Designing a nanobody against archease

The surface this nanobody covered was a patch of beta strands and an adjoining loop on archease, a protein from a Micrarchaeota archaeon. Lysines and glutamates lay along the strands beside a phenylalanine, while the loop offered a threonine and neighboring serines. Every structure and binding outcome here came from computation, with nothing measured in a lab.

The target sequence, which may be a single domain of the protein: MSYKFLEHTSDIVIQAEGGSFEDALQEVAKGMITQMGSKKARKKEKMAFEIRQKETREDDVVAVLTEIVATCESEPFTPAAIKIKKTSSGFFVEMSGERKQPENIIKAVTYHGLKIEQNTEEREDKEGKERWRITVLFDI

The starting nanobody, 115 residues long: QVQLQESGGGLVQAGGSLRLSCAASGSISSDYVLTWYRQAPGKQREWVATMLSDGDLFYASSVEGRFTLSRDNAKNTVYLQMNSLKPEDTAVYYCNLKDDGADYWGQGTQVTVSS

Computed backbone of the complex, before any changes:
């Protein structure tokens, strides 16, 4: 008789794009709050906070997303919507949602598999469009 | 170095209006964040409203629709117009300026709303 249980790590990968770094980061955050239950939350209340800019863009991604997760777990708060703006000192985050525990836990925002890609596309000589792509692995 | 001075607080009956000012002296970059906070006795400081230097405005749900941010760049002053005031709005109101990694606070102005 032989049965074997394998360890299983739950994680999700979110890949998002935007016209700026902060736009792509905002789209990652939208995916992250969907995992936390955003589709079932109402916009009853708003919260806002700032995150100081870090030494690298990778550190910025991890710091911003981690602060959102930590805030949502400690208040508690389940965001229905999120906005991220770049400021001179870092990032400004506004969340709209409800004061209730998130439906699903995000255990960690990880550096593993974290990718930040920037491309500039030219289609006509009057518009050079930046495209940012951010890929983040979350431990759930 | 920046110095902030709040003004415009006072006593008002419920339903009334006040306009707070946050006047900044000194050199401010073109890329700043100005935030109003308030603190009632025995309570934690509460976010009220934020103006980004590009003109984007954000309000706490408790004040949205009643409070309005505006600015006069010639005077380096940001205003908080407070309408339909409620006793729950009673607090000391502080302005905060984040500019170029530095964090500046005013001394606060008292707003008291009687029922």
């Amino acid at each position: 008789m032989s049965y074997k249980f394998l360890e299983h790590t739950s994680d999700i990968v979110i890949q998002a794009e935007g016209g700026s770094f902060e736009d792509a980061l905002q789209e990652v955050a939208k995916g992250m709050i969907t995992q936390m239950g955003s589709k079932k939350a109402r916009k009853k209340e708003k919260m806002a906070f700032e995150i100081r800019q870090k030494e690298t863009r990778e550190d910025d991604v991890v710091a911003v997303l981690t602060e959102i997760v930590a805030t949502c777990e400690s208040e508690p708060f389940t965001p229905a919507a999120i906005k991220i703006k770049k400021t001179s000192s870092g990032f400004f985050v506004e969340m709209s949602g409800e004061r209730k525990q998130p439906e699903n836990i995000i255990k960690a925002v990880t550096y593993h598999g974290l990718k930040i890609e920037q491309n500039t596309e030219e289609r006509e000589d009057k518009e050079g469009k930046e495209r940012w792509r951010i890929t983040v692995l979350f431990d759930i | 170095q920046v110095q902030l001075q709040e003004s415009g607080g006072g006593l008002v009956q419920a339903g009334g209006s006040l306009r707070l000012s946050c006047a900044a002296s000194g050199s401010i970059s073109s890329d700043y964040v100005l935030t109003w906070y308030r603190q009632a006795p025995g309570k934690q400081r509460e976010w009220v409203a934020t103006m980004l230097s590009d003109g984007d405005l954000f309000y706490a749900s408790s004040v949205e629709g009643r409070f309005t941010l505006s600015r006069d760049n010639a005077k380096n002053t940001v205003y908080l117009q407070m309408n339909s005031l409620k006793p729950e709005d009673t607090a000391v109101y502080y302005c905060n300026l984040k500019d170029d990694g530095a964090d500046y606070w005013g001394q606060g102005t008292q707003v008291t709303v009687s029922s």

Residues are numbered straight along each chain, without an antibody numbering scheme. At the start, the binder's CDR2 loop lay against the target's Lys85, Phe92 and Glu94, and its framework met Lys46, Met47 and Ala48. CDR1 and CDR3 reached the target loop from Thr87 to Ser89, with CDR3 also touching Glu50. In each round, a script made one swap in the parent sequence, the best design up to that point, and the result was compared with that parent.

The first round changed threonine 50 to proline in CDR2, where the threonine rested against the target's Phe92. The variant ranked far worse and was dropped. It could not be placed on the target with confidence, so there were no new contacts to read. Proline restricts the backbone and lacks an amide hydrogen, and it may have distorted a spot that needed a close fit to the ring.

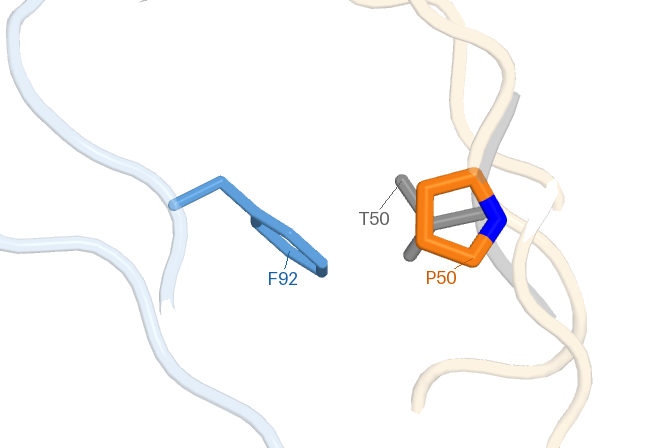
Threonine 50 to proline beside the target's Phe92, with the old side chain in gray, the new one in orange and target residues in blue, as in all the close-ups. The close-ups each come from a single predicted structure, whose polar contacts are dashed; only those that persist from model to model count as bonds in the text.

Round two changed aspartate 56 to glutamate, also in CDR2. The aspartate formed a salt bridge with the target's Lys85. Predicted binding was stronger, and Glu56 entered the parent sequence. The glutamate kept the salt bridge and, in this model, also lay against the lysine. Its extra methylene probably let it present the same negative charge at a more comfortable reach.

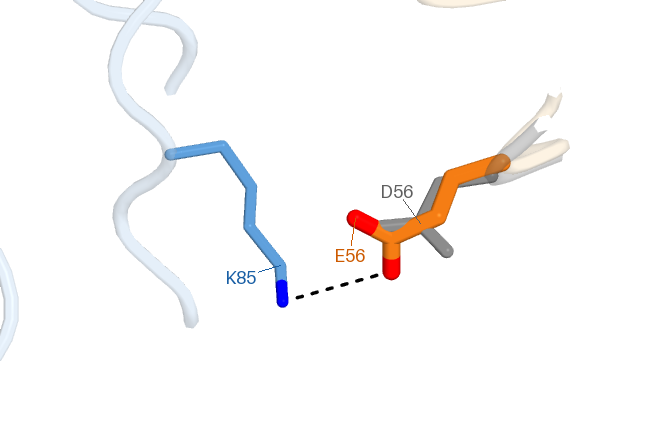
Aspartate 56 to glutamate, shown with the target's Lys85.

Next came phenylalanine 58 to tryptophan. This CDR2 ring sat against the target's Lys85, Phe92 and Glu94. Computed binding went down sharply, and the parent kept Phe58. No reliable bound arrangement emerged for the variant. Tryptophan is aromatic too, but its double ring may have been too large for the space among those target side chains.

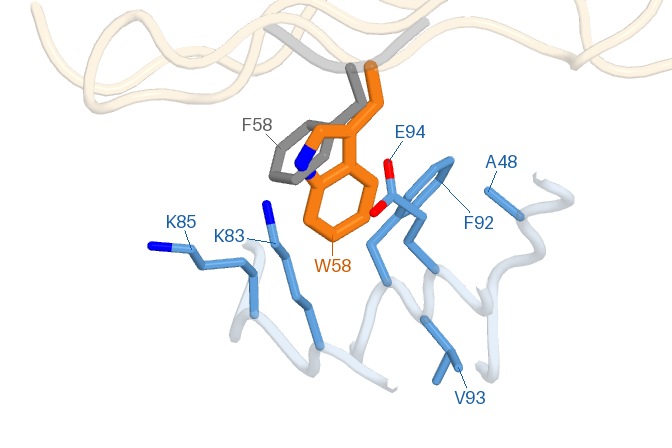
Phenylalanine 58 to tryptophan, with the target's Ala48, Lys83, Lys85, Phe92, Val93 and Glu94.

Round four moved one position along CDR2 and changed tyrosine 59 to glutamine. The tyrosine only grazed the target's Lys46 and Glu94. This design ranked better and became the parent sequence. Glutamine brushed the same residues just as lightly, so the contacts did not explain the gain. A smaller polar side chain may have suited the binder's own structure there.

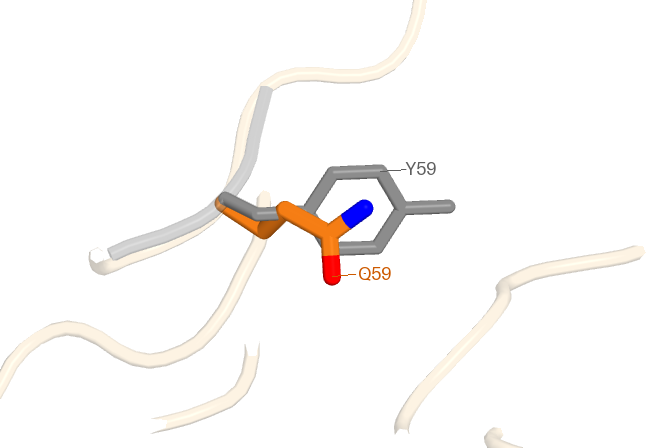
Tyrosine 59 to glutamine, with no target residue near enough to be drawn.

In CDR1, round five changed serine 29 to glycine. The serine had no lasting contact with the target. The ranking held about level, and Ser29 stayed. Glycine made no steady contact either, and whatever flexibility it added to the loop seemed to matter little.

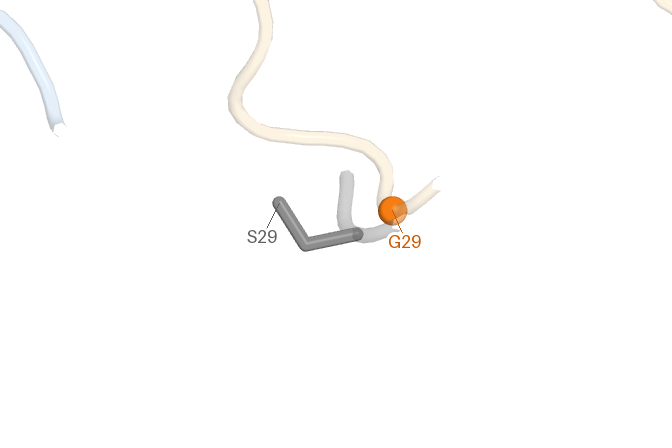
Serine 29 to glycine, with no target residue in drawing range.

Round six changed lysine 98 to serine in CDR3. The lysine lay against the target's Glu50 and formed a salt bridge with it. Predicted binding was about the same, so the parent kept its lysine. Serine gave up the salt bridge but made hydrogen bonds to the target's Glu50 and Ser89. Those bonds plausibly made up for the loss, which suggested that a positive charge was only one way to meet this glutamate.

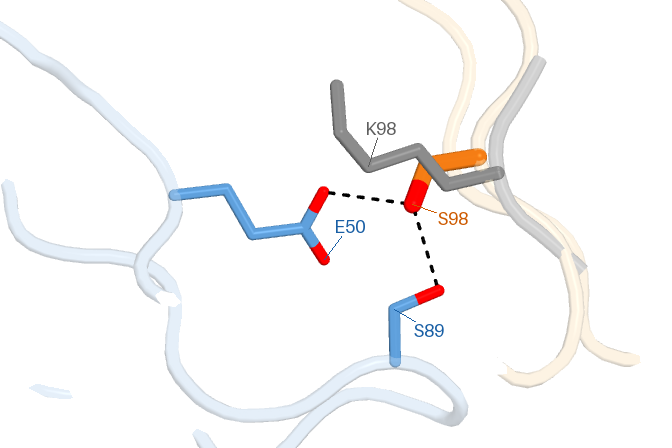
Lysine 98 to serine, alongside the target's Glu50 and Ser89.

Further along CDR3, round seven changed alanine 102 to phenylalanine. The alanine made only glancing contact with the target's Ser89. Computed binding was essentially unchanged, and the swap was not kept. Despite its size, the phenylalanine also did little more than skim Ser89. The ring apparently found no target surface to settle against.

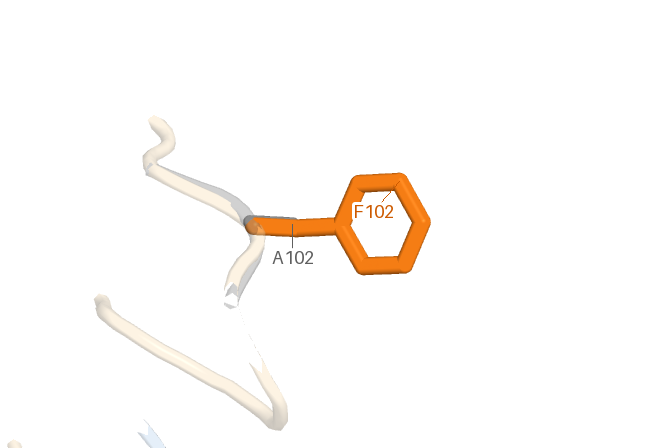
Aspartate-adjacent alanine 102 to phenylalanine, with no target residue close enough to appear.

Round eight changed aspartate 100 to asparagine. In the parent, this CDR3 residue was linked to the target's Ser88 and Ser89 by backbone hydrogen bonds. The modelled interface improved, and Asn100 joined Glu56 and Gln59 in the parent sequence. Asparagine preserved those bonds and also nestled against Ser88. It has nearly the shape of aspartate without the charge, so it may have paid a smaller price for shedding water next to the uncharged serines.

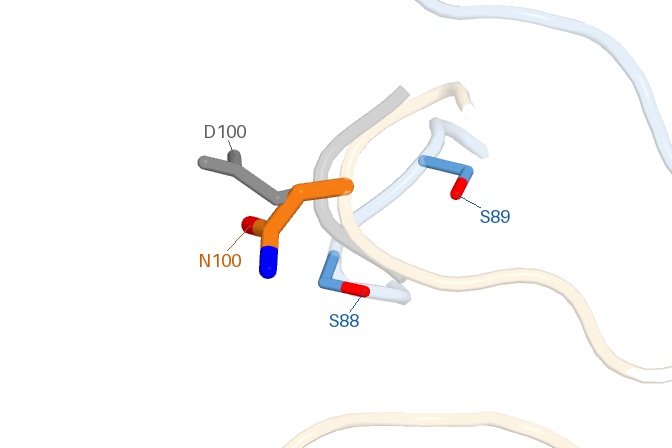
Aspartate 100 to asparagine, next to the target's Ser88 and Ser89.

Round nine changed threonine 50 to tryptophan, at the CDR2 position touching the target's Phe92. The modelled interface deteriorated badly, and the threonine was retained. The prediction offered no dependable placement of the binder. An aromatic partner for a phenylalanine can be favorable, but there was probably no room for one here. Together with the proline result, this pointed to a snug site that was sensitive to both size and backbone shape.

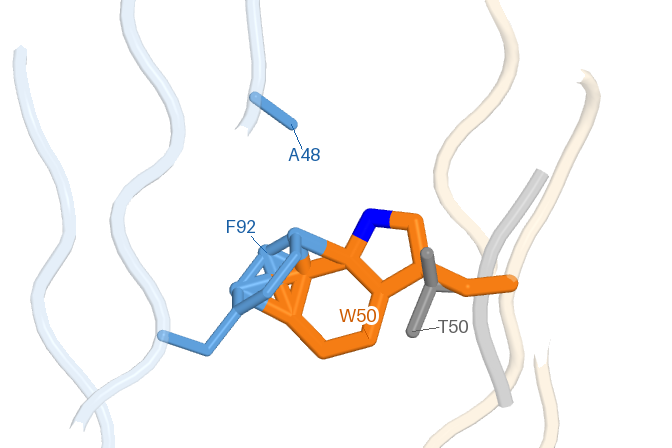
Threonine 50 to tryptophan, with the target's Ala48 and Phe92.

The swap in round ten was leucine 52 to alanine. This CDR2 leucine leaned on the target's Lys85 and Phe92. Predicted binding was much weaker, and the parent stayed as it was. The variant had no trustworthy pose. Cutting leucine back to a methyl group likely removed a close nonpolar fit against the ring and the hydrocarbon stretch of the lysine.

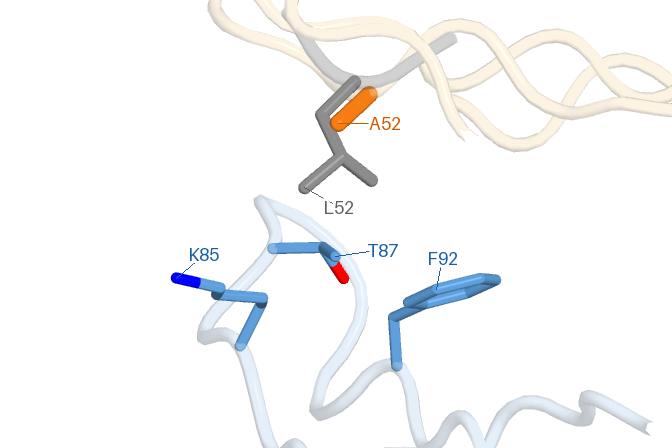
Leucine 52 to alanine, with the variant laid onto the parent's pose near the target's Lys85, Thr87 and Phe92.

Round eleven changed glutamate 56 to lysine, at the binder's salt bridge to the target's Lys85. The design ranked far worse, so Glu56 remained. Again the model could not settle on how the proteins met. The likely cause was that an attractive pair had become two positive charges facing each other, consistent with both aspartate and glutamate having formed the bridge.

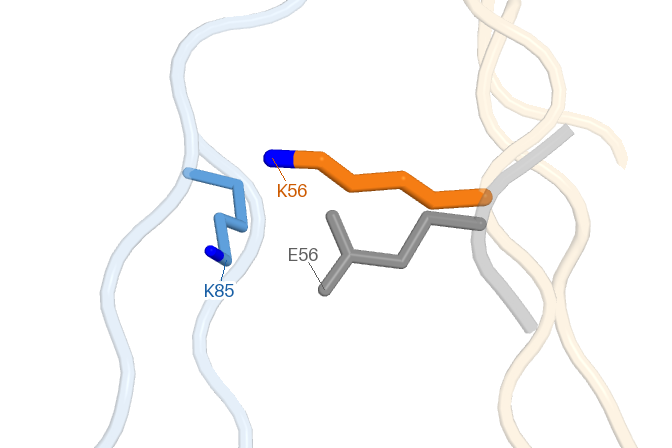
Glutamate 56 to lysine, with the variant overlaid on the parent's pose beside the target's Lys85.

Round twelve changed leucine 52 to phenylalanine, replacing the side chain that lay against the target's Lys85 and Phe92. Computed binding fell steeply, and the swap was discarded. The new ring still touched both residues and reached the target's Thr87 as well, but backbone hydrogen bonds shifted elsewhere. The binder's Asp31 lost its bond to Ser88, Asn100 and Gly101 lost theirs to Ser89, and Gly101 gained one to Ser88. The larger ring may have nudged the binder out of register with the target loop. With alanine also ranking poorly, the site appeared to prefer something of leucine's size and shape.

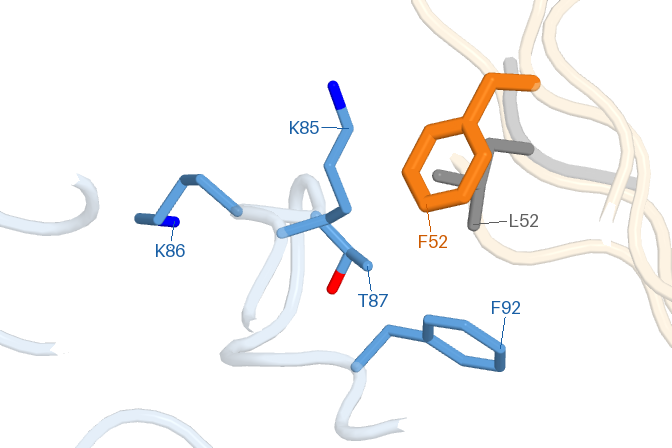
Leucine 52 to phenylalanine, among the target's Lys85, Lys86, Thr87 and Phe92.

Round thirteen changed phenylalanine 58 to tryptophan again, now in a parent that had acquired Gln59 and Asn100. The phenylalanine still rested on the target's Lys85, Phe92 and Glu94. Predicted binding was far weaker, and Phe58 stayed. As before, no convincing complex formed in the model. Seeing this in two backgrounds supported the idea that the larger ring itself fitted poorly.

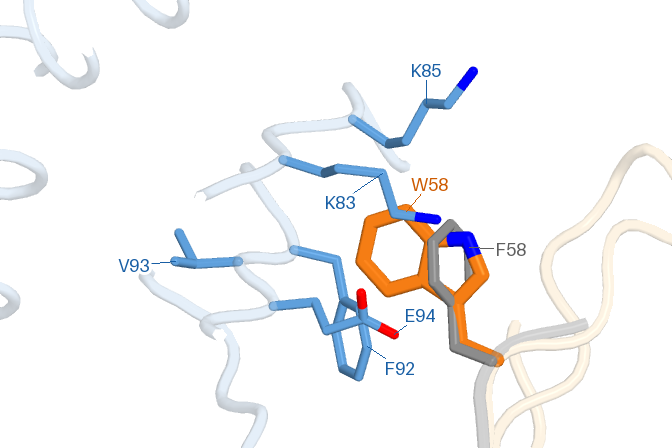
Phenylalanine 58 to tryptophan, with the target's Lys83, Lys85, Phe92, Val93 and Glu94.

Round fourteen changed glutamine 59 to serine, where the glutamine just brushed the target's Lys46 and Glu94. The two designs ranked about equally, and the parent kept Gln59. Serine had the same faint contacts. This hinted that the earlier gain came more from removing tyrosine than from anything particular to glutamine.

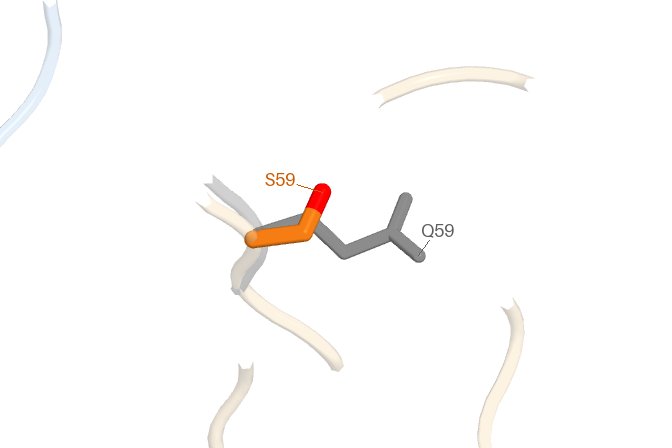
Glutamine 59 to serine, with no target residue near enough to show.

Round fifteen changed lysine 98 to aspartate, in the CDR3 position that touched the target's Glu50 and paired with its charge. The modelled interface deteriorated greatly, and Lys98 was kept. Aspartate made a hydrogen bond to the target's Ser89 but put a negative charge close to Glu50. The binder's Asn100 and Gly101 also lost their backbone hydrogen bonds to Ser89. Since neutral serine had been tolerated, repulsion that unsettled CDR3 was a likelier explanation than the missing salt bridge.

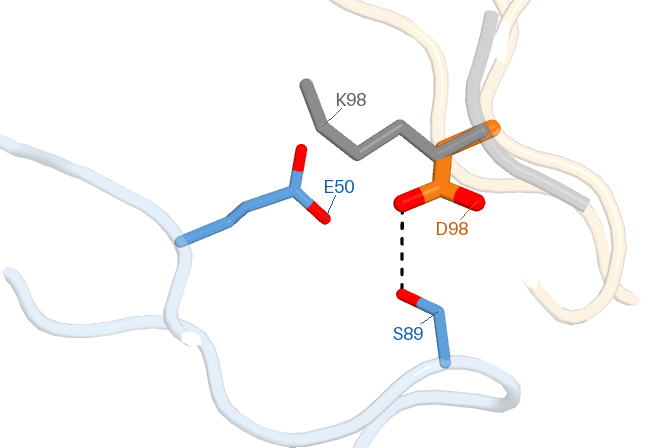
Lysine 98 to aspartate, shown with the target's Glu50 and Ser89.

The best design overall carried three swaps: aspartate 56 to glutamate, tyrosine 59 to glutamine and aspartate 100 to asparagine. It ranked far better than the starting nanobody, and its interface was predicted with confidence.

The final sequence: QVQLQESGGGLVQAGGSLRLSCAASGSISSDYVLTWYRQAPGKQREWVATMLSDGELFQASSVEGRFTLSRDNAKNTVYLQMNSLKPEDTAVYYCNLKDNGADYWGQGTQVTVSS

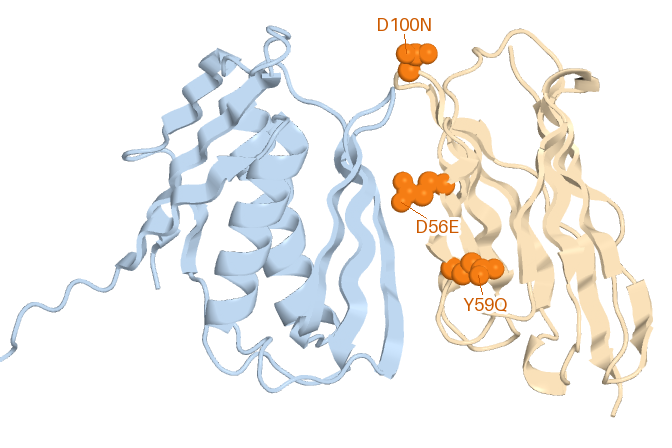
The whole final complex, with the target in pale blue, the binder in pale orange and the side chains that differ from the start as orange spheres.

For this target, the predictions favored a closely fitted CDR2 around the target's Phe92 and Lys85: a compact threonine at binder position 50, a medium-sized leucine at 52 and a single aromatic ring at 58. They favored a negative charge at 56 to meet Lys85, with glutamate ahead of aspartate. Opposite the target's Glu50, position 98 could be positive or small and polar. Neutral asparagine was preferred to aspartate at 100, where CDR3 made backbone hydrogen bonds to the target's serine loop. At the edge, glutamine or serine suited position 59, while the swaps at 29 and 102 made little difference.

Other contacts in the final model went untested, including the binder's Trp47 against Lys46, Met47 and Ala48, its Glu64 paired with Lys46, and its Asp31 and Val33 on the target loop. Among the changes that were tried, the predictions argued against extra bulk at 50, 52 or 58, proline at 50, a trimmed side chain at 52, and any like charge facing the target's Lys85 or Glu50.